Interviewer: The target is a bacterial FAS1-like dehydratase domain-containing protein.

Its sequence is: MKTPILKDKNGLQIMGVGLHWNDVEVGDRFRTLGKTITEADIAMYVAAVGMVEEMFTNVEYIKEVSVIGSRPVPGSLVFCTAEGLLMQSTMQRTGMAFLEADVKVHKPTTAGDTIHVECEVVEARATSKADRGLLRTSNKVVNQRGEVVLTYNPLRMVKTRPAA

The starting minibinder is: MRVKLTATDKKGKERSKTYIFSPNASGSDEEYEAWKKYMKEDYGDDDDEEEDKLIKGAPIIFWRFIKAINEFFYAAEYGNIDELLSR

A model of the two together, with the target as the first chain:
């Protein structure tokens, strides 16, 4: 796994650049920092996407119908949080498109849970265009108890590492 | 974009649905012939026009994907997954 390097026209190194498809090899593994999903995150998310349902807004209803007892995190918010962790760490300036994935929810997530993403590179290959390639990872979203709550295997179009 | 969503429903049964989102603004024509068979399945046929549509349409395609995730996982965990799958 190579450290990404990108410089501006004045020679200053640009920090925070993500991975190019040819910075990695099949079998490389890495993980993100963690993010705690708070009740405020849930409230902002459900309002923004229009998922204003009793299961996310009415704690007395949650107590009545949920075996978990805590405010649930929508599975889509778990996925979006995982993507945010990956975007900020691995795809800045380098990600071009999200092409496909199989996404599976394994376990519920509730307010106060902290998640991170563990990744393994399973495909990294050139395309006919020299400036881009394809990168597939196998991703596990893991909570603070070590449980895998969501998995997905995104195929992404990603920029090629610049020549020196 | 091709996405398969999988979740366990309230009865413990594994349920899944595959979605295909094309750069076509309407999103149809069997969604753009199943997005031209996953852009010819290995992205090997480099129709520059279709690739440009994918890149330029990525935000709209991604929003439709987020909507599908919301709908599917909500139906599996809290709603009526049978109704969603019957559409």
């Amino acid at each position: 796994m190579k450290t990404p390097i990108l410089k501006d026209k004045n020679g200053l190194q640009i920090m925070g650049v993500g991975l190019h498809w040819n910075d990695v090899e099949v079998g490389d593994r890495f993980r993100t920092l963690g993010k705690t999903i708070t009740e405020a995150d849930i409230a902002m998310y459900v309002a923004a996407v229009g998922m204003v349902e009793e299961m996310f807004t009415n704690v007395e209803y949650i107590k009545e119908v949920s075996v978990i007892g805590s405010r649930p995190v929508p599975g889509s918010l778990v996925f979006c949080t995982a993507e945010g962790l990956l975007m900020q760490s691995t795809m800045q300036r380098t990600g071009m498109a999200f092409l496909e994935a199989d996404v599976k929810v394994h376990k519920p997530t509730t307010a106060g849970d902290t998640i991170h993403v563990e990744c393994e590179v399973v495909e990294a290959r050139a395309t006919s265009k020299a400036d881009r390639g394809l990168l597939r990872t196998s991703n596990k979203v893991v909570n603070q108890r070590g449980e895998v709550v969501l998995t997905y295997n995104p195929l992404r179009m990603v920029k090629t590492r610049p020549a020196a | 974009m091709r996405v398969k969503l999988t979740a366990t429903d309230k009865k413990g049964k594994e349920r899944s649905k595959t979605y295909i989102f094309s750069p076509n603004a309407s999103g149809s024509d069997e969604e753009y012939e199943a997005w031209k068979k996953y852009m010819k399945e290995d992205y090997g046929d480099d129709d520059d026009e279709e690739e440009d549509k994918l890149i330029k349409g990525a935000p709209i395609i991604f929003w439709r994907f987020i909507k599908a995730i919301n709908e599917f996982f909500y139906a599996a965990e809290y709603g009526n997954i049978d109704e969603l799958l019957s559409r």

All structures and binding outcomes here are computed predictions, not measurements. With the starting design as the reference, what does the binder mutation E14D do?

Designer: Predicted binding is essentially unchanged. E14, on the binder's second strand, forms a salt bridge with target K104, and aspartate keeps it despite being one carbon shorter. The flexible lysine can probably reach either acid. The reference keeps E14.

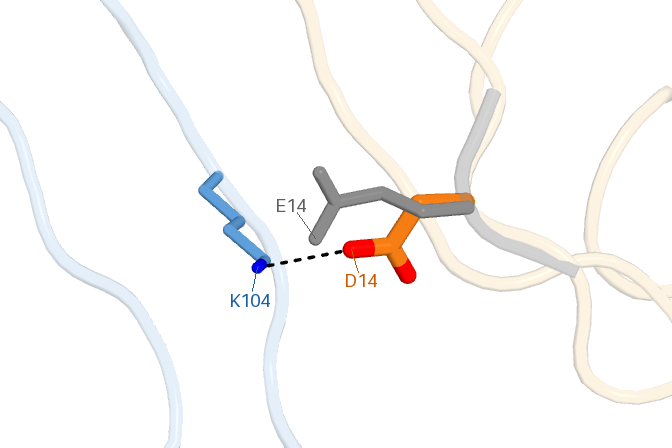
E14D beside target K104, with the old side chain in gray, the new one in orange and target residues in blue. Each close-up shows one of several predicted models, with close polar atoms joined by dashes; the text follows the consensus of the predictions, so the two can differ.

Interviewer: How does Y43F+F65Q fare?

Designer: The calculation disfavors it. In the reference, binder loop residue Y43 rests against target L99, L134 and L155, while F65 on the binder helix meets target F79 and F98. The variant cannot be placed reliably on the target, so its contacts are unknown. Putting a polar amide against two aromatic rings is a plausible cost, but this trial cannot separate that from losing the tyrosine hydroxyl. Neither mutation is kept.

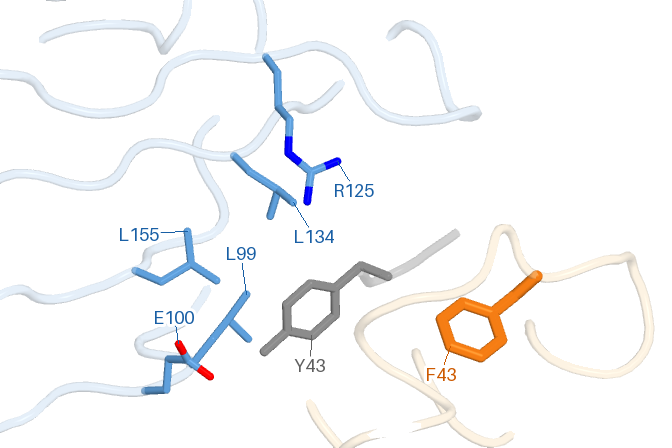
Y43F, with the variant laid onto the earlier design's pose, near target L99, E100, R125, L134 and L155.

Interviewer: What about Y78V?

Designer: It makes no appreciable difference to predicted binding. Y78 on the binder helix lies against target M55, whereas the smaller valine makes no lasting contact. That interaction seems to contribute little, and the reference stays as it is.

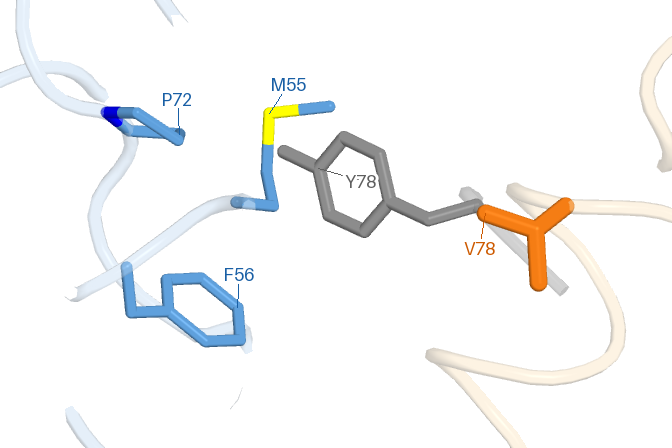
Y78V with target M55, F56 and P72.

Interviewer: And F73L, on the same helix?

Designer: The calculation neither favors nor disfavors it. Binder F73 covers target G75, V103 and V105, and leucine still reaches G75 and V105. Elsewhere, binder Y74 loses contact with target F56, while binder D48 settles against target K129. A smaller hydrophobic side chain appears sufficient here, though the reference retains F73.

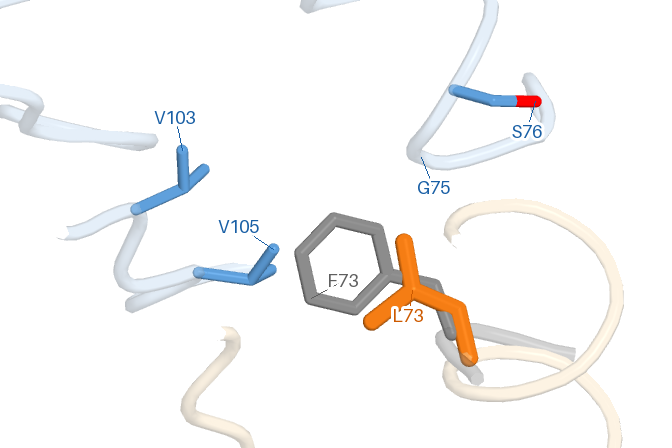
F73L among target G75, S76, V103 and V105.

Interviewer: What happens with T6S?

Designer: Predicted binding stays about level. T6, on the binder's first strand, makes backbone hydrogen bonds with target V103 and V105 and leans on target K104. Serine loses the K104 contact but keeps the hydrogen bonds, and the backbone of binder G44 gains one to target S128. The strand pairing apparently does not need threonine's methyl group. The mutation is not carried forward.

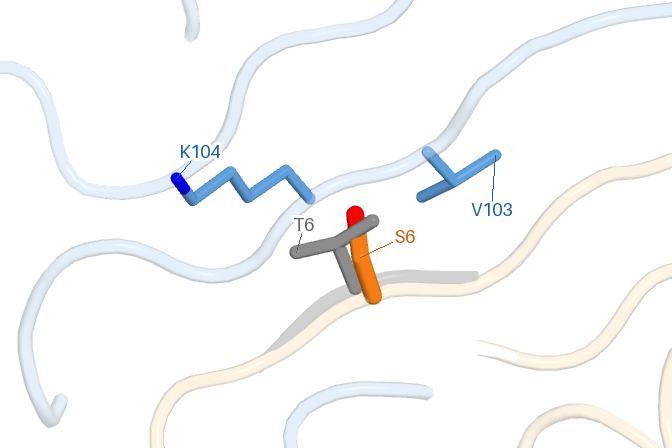
T6S beside target V103 and K104.

Interviewer: What does L5R do, one position earlier?

Designer: Predicted binding is sharply reduced. Binder L5 sits against target V103, and with arginine there is no dependable model of the complex. The likely reason is that a long, charged side chain suits this hydrophobic spot poorly, since burying a charge without a partner is costly. It might also disturb the adjoining strand pairing. L5 stays.

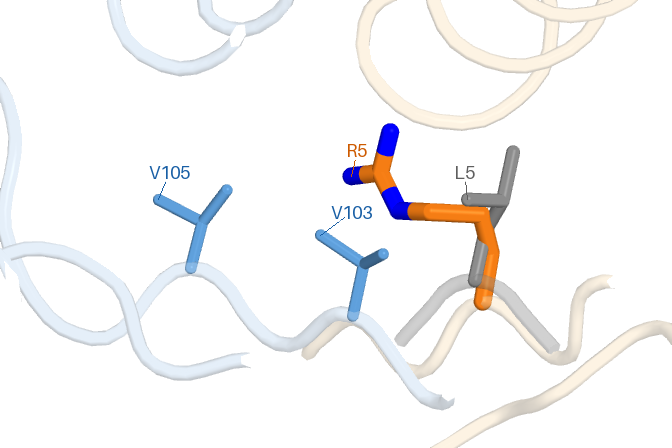
L5R with target V103 and V105.

Interviewer: How does I66L+N70H compare with the reference?

Designer: The calculation has no clear preference. On the binder helix, I66 contacts target F79 and C80, while leucine only grazes target Y45, V49 and C80. Binder N70 hydrogen-bonds to target Y45 and S76 and touches M51. Histidine keeps the S76 bond and the M51 contact, loses the Y45 bond and adds contact with target P74.

Binder D48 and E51 also lose their salt bridges to target K129, and binder Y43 parts from target L99. The contacts do not readily explain why these losses cost so little. The reference is unchanged.

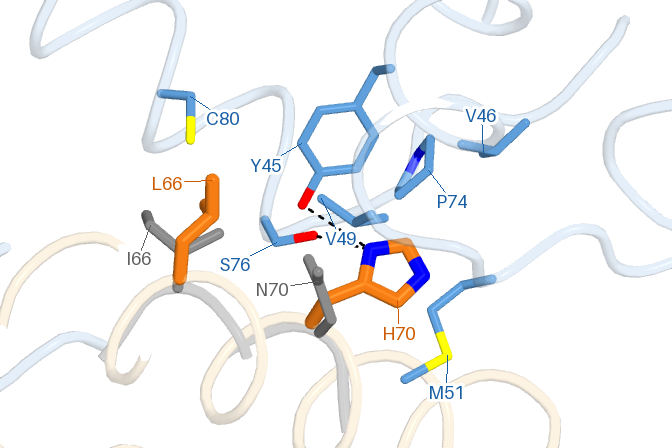
I66L+N70H with target Y45, V49, M51, P74, S76 and C80.

Interviewer: What about D45F?

Designer: Predicted binding is improved. D45, in a binder loop, has no stable partner on the target, whereas phenylalanine lies against target M157. Other contacts shift too: binder Y38 hydrogen-bonds to the backbone of target L99, binder M39 touches that leucine while Y43 leaves it, and binder R2 gains a salt bridge with target E100.

Aromatic rings pair well with methionine, so the gain plausibly comes from covering nonpolar surface that aspartate suits poorly. The D45F variant becomes the reference.

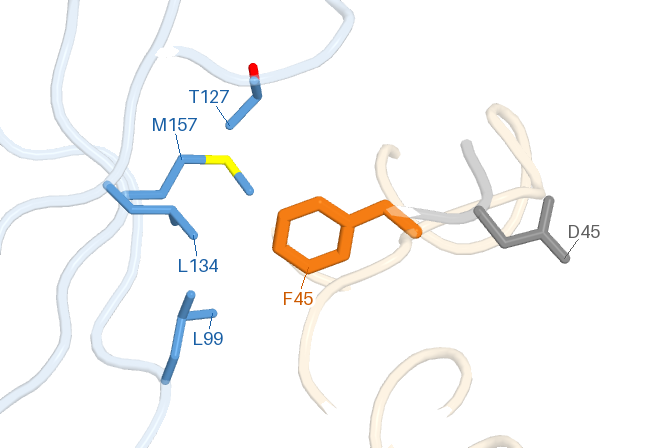
D45F near target L99, T127, L134 and M157.

Interviewer: On that background, what does R2M+F65L do?

Designer: This pair is disfavored by the calculation. On the binder's first strand, methionine preserves R2's backbone hydrogen bonds with target L99 and A101 but gives up the contact and salt bridge with target E100. At binder position 65, leucine touches target F79, as phenylalanine does. Either the lost charge pair or the missing aromatic ring could be responsible, and both mutations are left behind.

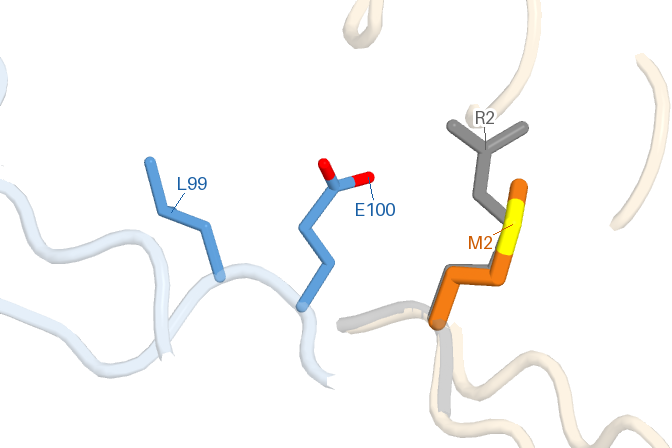
R2M beside target L99 and E100.

Interviewer: And A7W+F45H?

Designer: Predicted binding is greatly reduced. A7, on the binder's first strand, just brushes target V105, and tryptophan finds no consistent contact despite its size. In the binder loop, H45 lies against target K129 instead of M157. The binder also loses M39's contact with target L99, E51's salt bridge with target K129 and Y78's contact with target M55, although binder F62 and F73 gain contacts with target C80 and S76, respectively.

A preference for a nonpolar residue at position 45 would fit both the aspartate and histidine results, but the bulky tryptophan may contribute as well. The reference keeps A7 and F45.

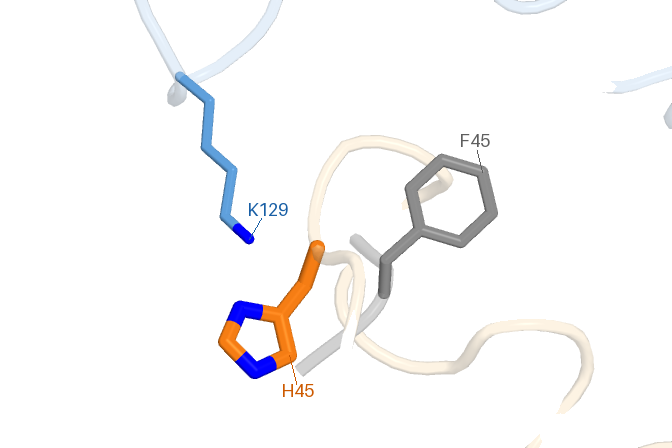
F45H near target K129, with the old binder laid onto the new pose.

Interviewer: What comes of E77D?

Designer: Predicted binding is much the same. E77 on the binder helix only skims target G75 and V105, and the shorter aspartate has no persistent contact. Binder Y43 also stops resting against target E100. Position 77 seems peripheral, at least with an acidic side chain, and the mutation is not adopted.

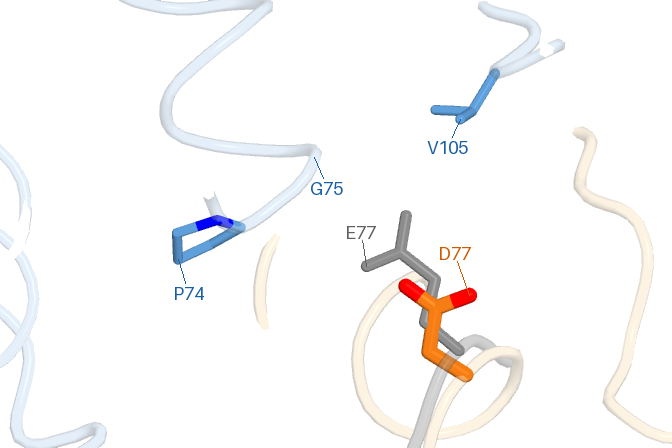
E77D with target P74, G75 and V105.

Interviewer: How does Y43I+A58Q fare?

Designer: The calculation favors it. In the current reference, binder Y43 hydrogen-bonds to target E100 and R136 and lies against E100, L134 and L155. Isoleucine retains only the L134 contact. On the binder helix, A58 hardly reaches target M96, whereas glutamine rests on target A97 and hydrogen-bonds to the backbone of target F98. Binder Y38 also gains a hydrogen bond to target E100, and binder F62 meets target F98.

Glutamine may help because its amide can reach a backbone group that alanine cannot bond with, but neither mutation is tested alone, so the credit belongs to the pair. Both join D45F in the reference.

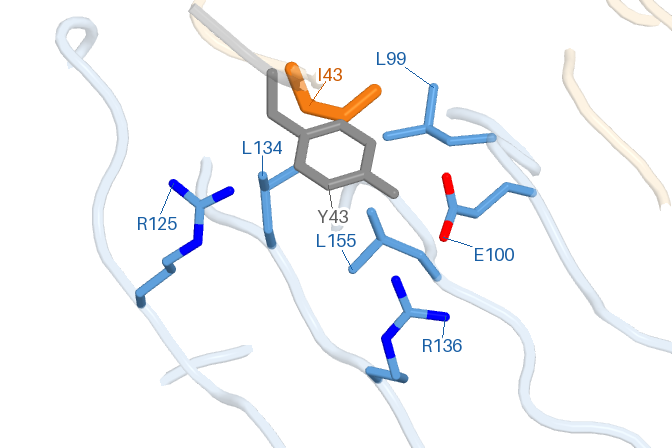
Y43I among target L99, E100, R125, L134, R136 and L155.

Interviewer: What happens with M39W+F65Y?

Designer: Predicted binding is reduced. Binder loop residue M39 makes only glancing contact with target L99, while tryptophan lies against both L99 and M157. On the binder helix, F65 touches target F79 and F98, but tyrosine keeps only F79, and binder F62 loses target F98 too.

The added hydroxyl may fit poorly in this aromatic patch. Glutamine, leucine and tyrosine at position 65 all appear in disfavored variants, which suggests a preference for phenylalanine, though each comes with a second mutation. The reference stands.

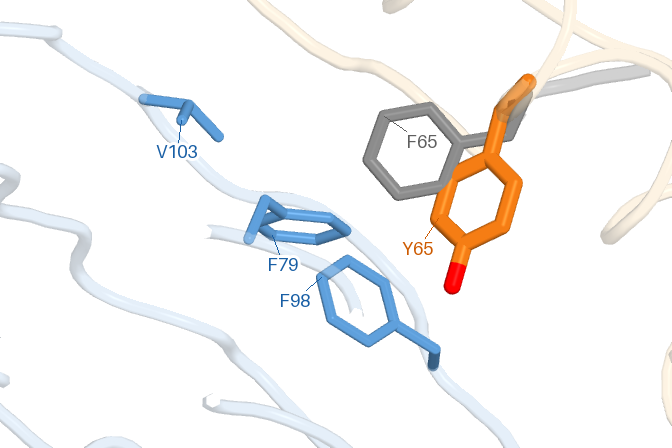
F65Y with target F79, F98 and V103.

Interviewer: What about I69M?

Designer: It is favored by the calculation. On the binder helix, isoleucine and methionine contact the same target residues, S76 and F79. Elsewhere, binder I43 gains contact with target L155, and binder I66 loses target F79. These contacts alone do not explain the result, although the flexible, unbranched methionine may fit the surface more closely. I69M is carried into the reference.

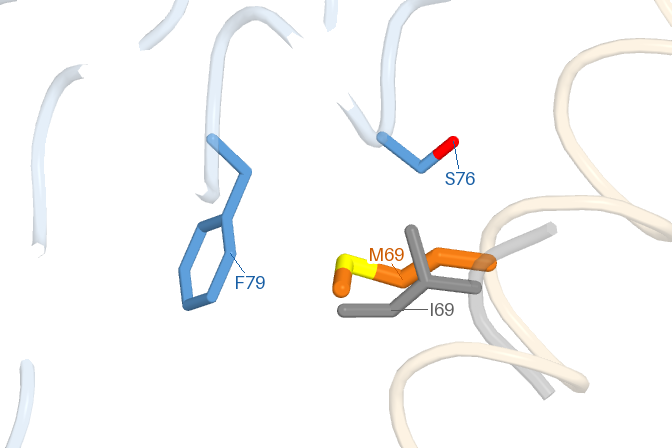
I69M beside target S76 and F79.

Interviewer: And R2K?

Designer: Predicted binding is effectively unchanged. In this reference, binder R2 holds the target through backbone hydrogen bonds with L99 and A101, and lysine does the same. That is consistent with a swap that preserves both the strand pairing and the positive charge. R2 remains.

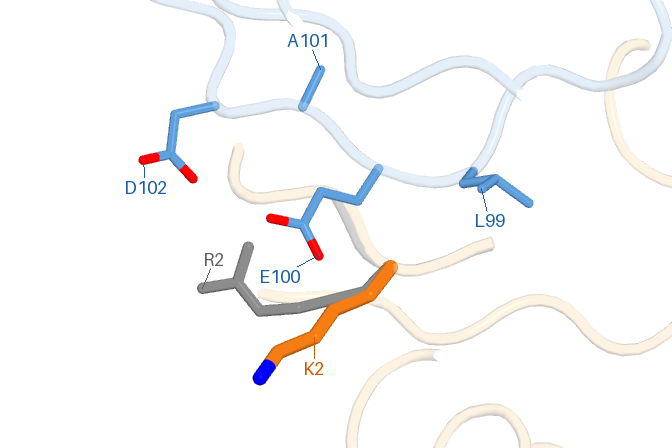
R2K with target L99, E100, A101 and D102.

Interviewer: Which design is best overall?

Designer: It is the one carrying Y43I+D45F+A58Q+I69M. Its predicted binding is greatly improved over the start, and its interface is modelled with confidence.

Its sequence is: MRVKLTATDKKGKERSKTYIFSPNASGSDEEYEAWKKYMKEDIGFDDDEEEDKLIKGQPIIFWRFIKAMNEFFYAAEYGNIDELLSR

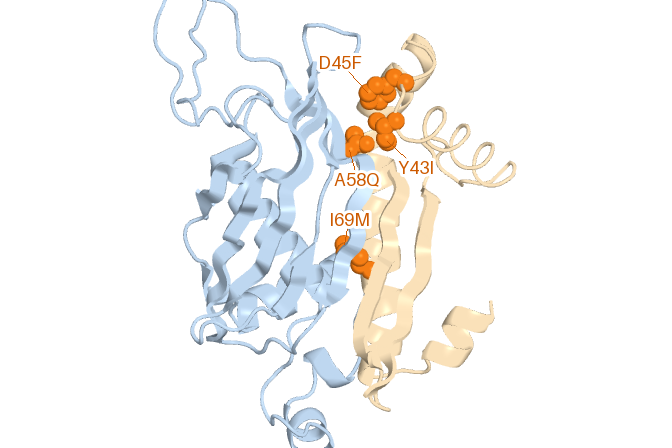
The whole final complex, with the target in pale blue, the binder in pale orange and the side chains that differ from the start as orange spheres.

Interviewer: So what does this target want from a binder?

Designer: The predictions favor a paired strand beside a broad hydrophobic interface. Binder positions 2, 4 and 6 bond through their backbones to target L99, A101, V103 and V105, and conservative swaps at 2 and 6 are tolerated. Position 5 appears to need a nonpolar side chain, such as leucine, against target V103.

On the binder helix, the favored design sets F62, F65 and M69 around target F79, with both phenylalanines also reaching target F98. Position 73 accepts phenylalanine or leucine. Polar side chains supply hydrogen bonds, from binder Q58 to the target F98 backbone and from asparagine or histidine at 70 to target S76. In the binder loop, phenylalanine at 45 covers target M157, and I43, favored together with Q58, meets target L99, L134 and L155. Acidic binder residues at 14, 48 and 51 pair with the target's basic side chains, though the salt bridges to K129 seem dispensable in at least one variant.

The predictions argue against arginine at binder position 5 and aspartate at 45. Less certainly, because the mutations come in pairs, they also discourage replacing F65, removing the charge at 2, and placing histidine at 45 or tryptophan at 7 or 39.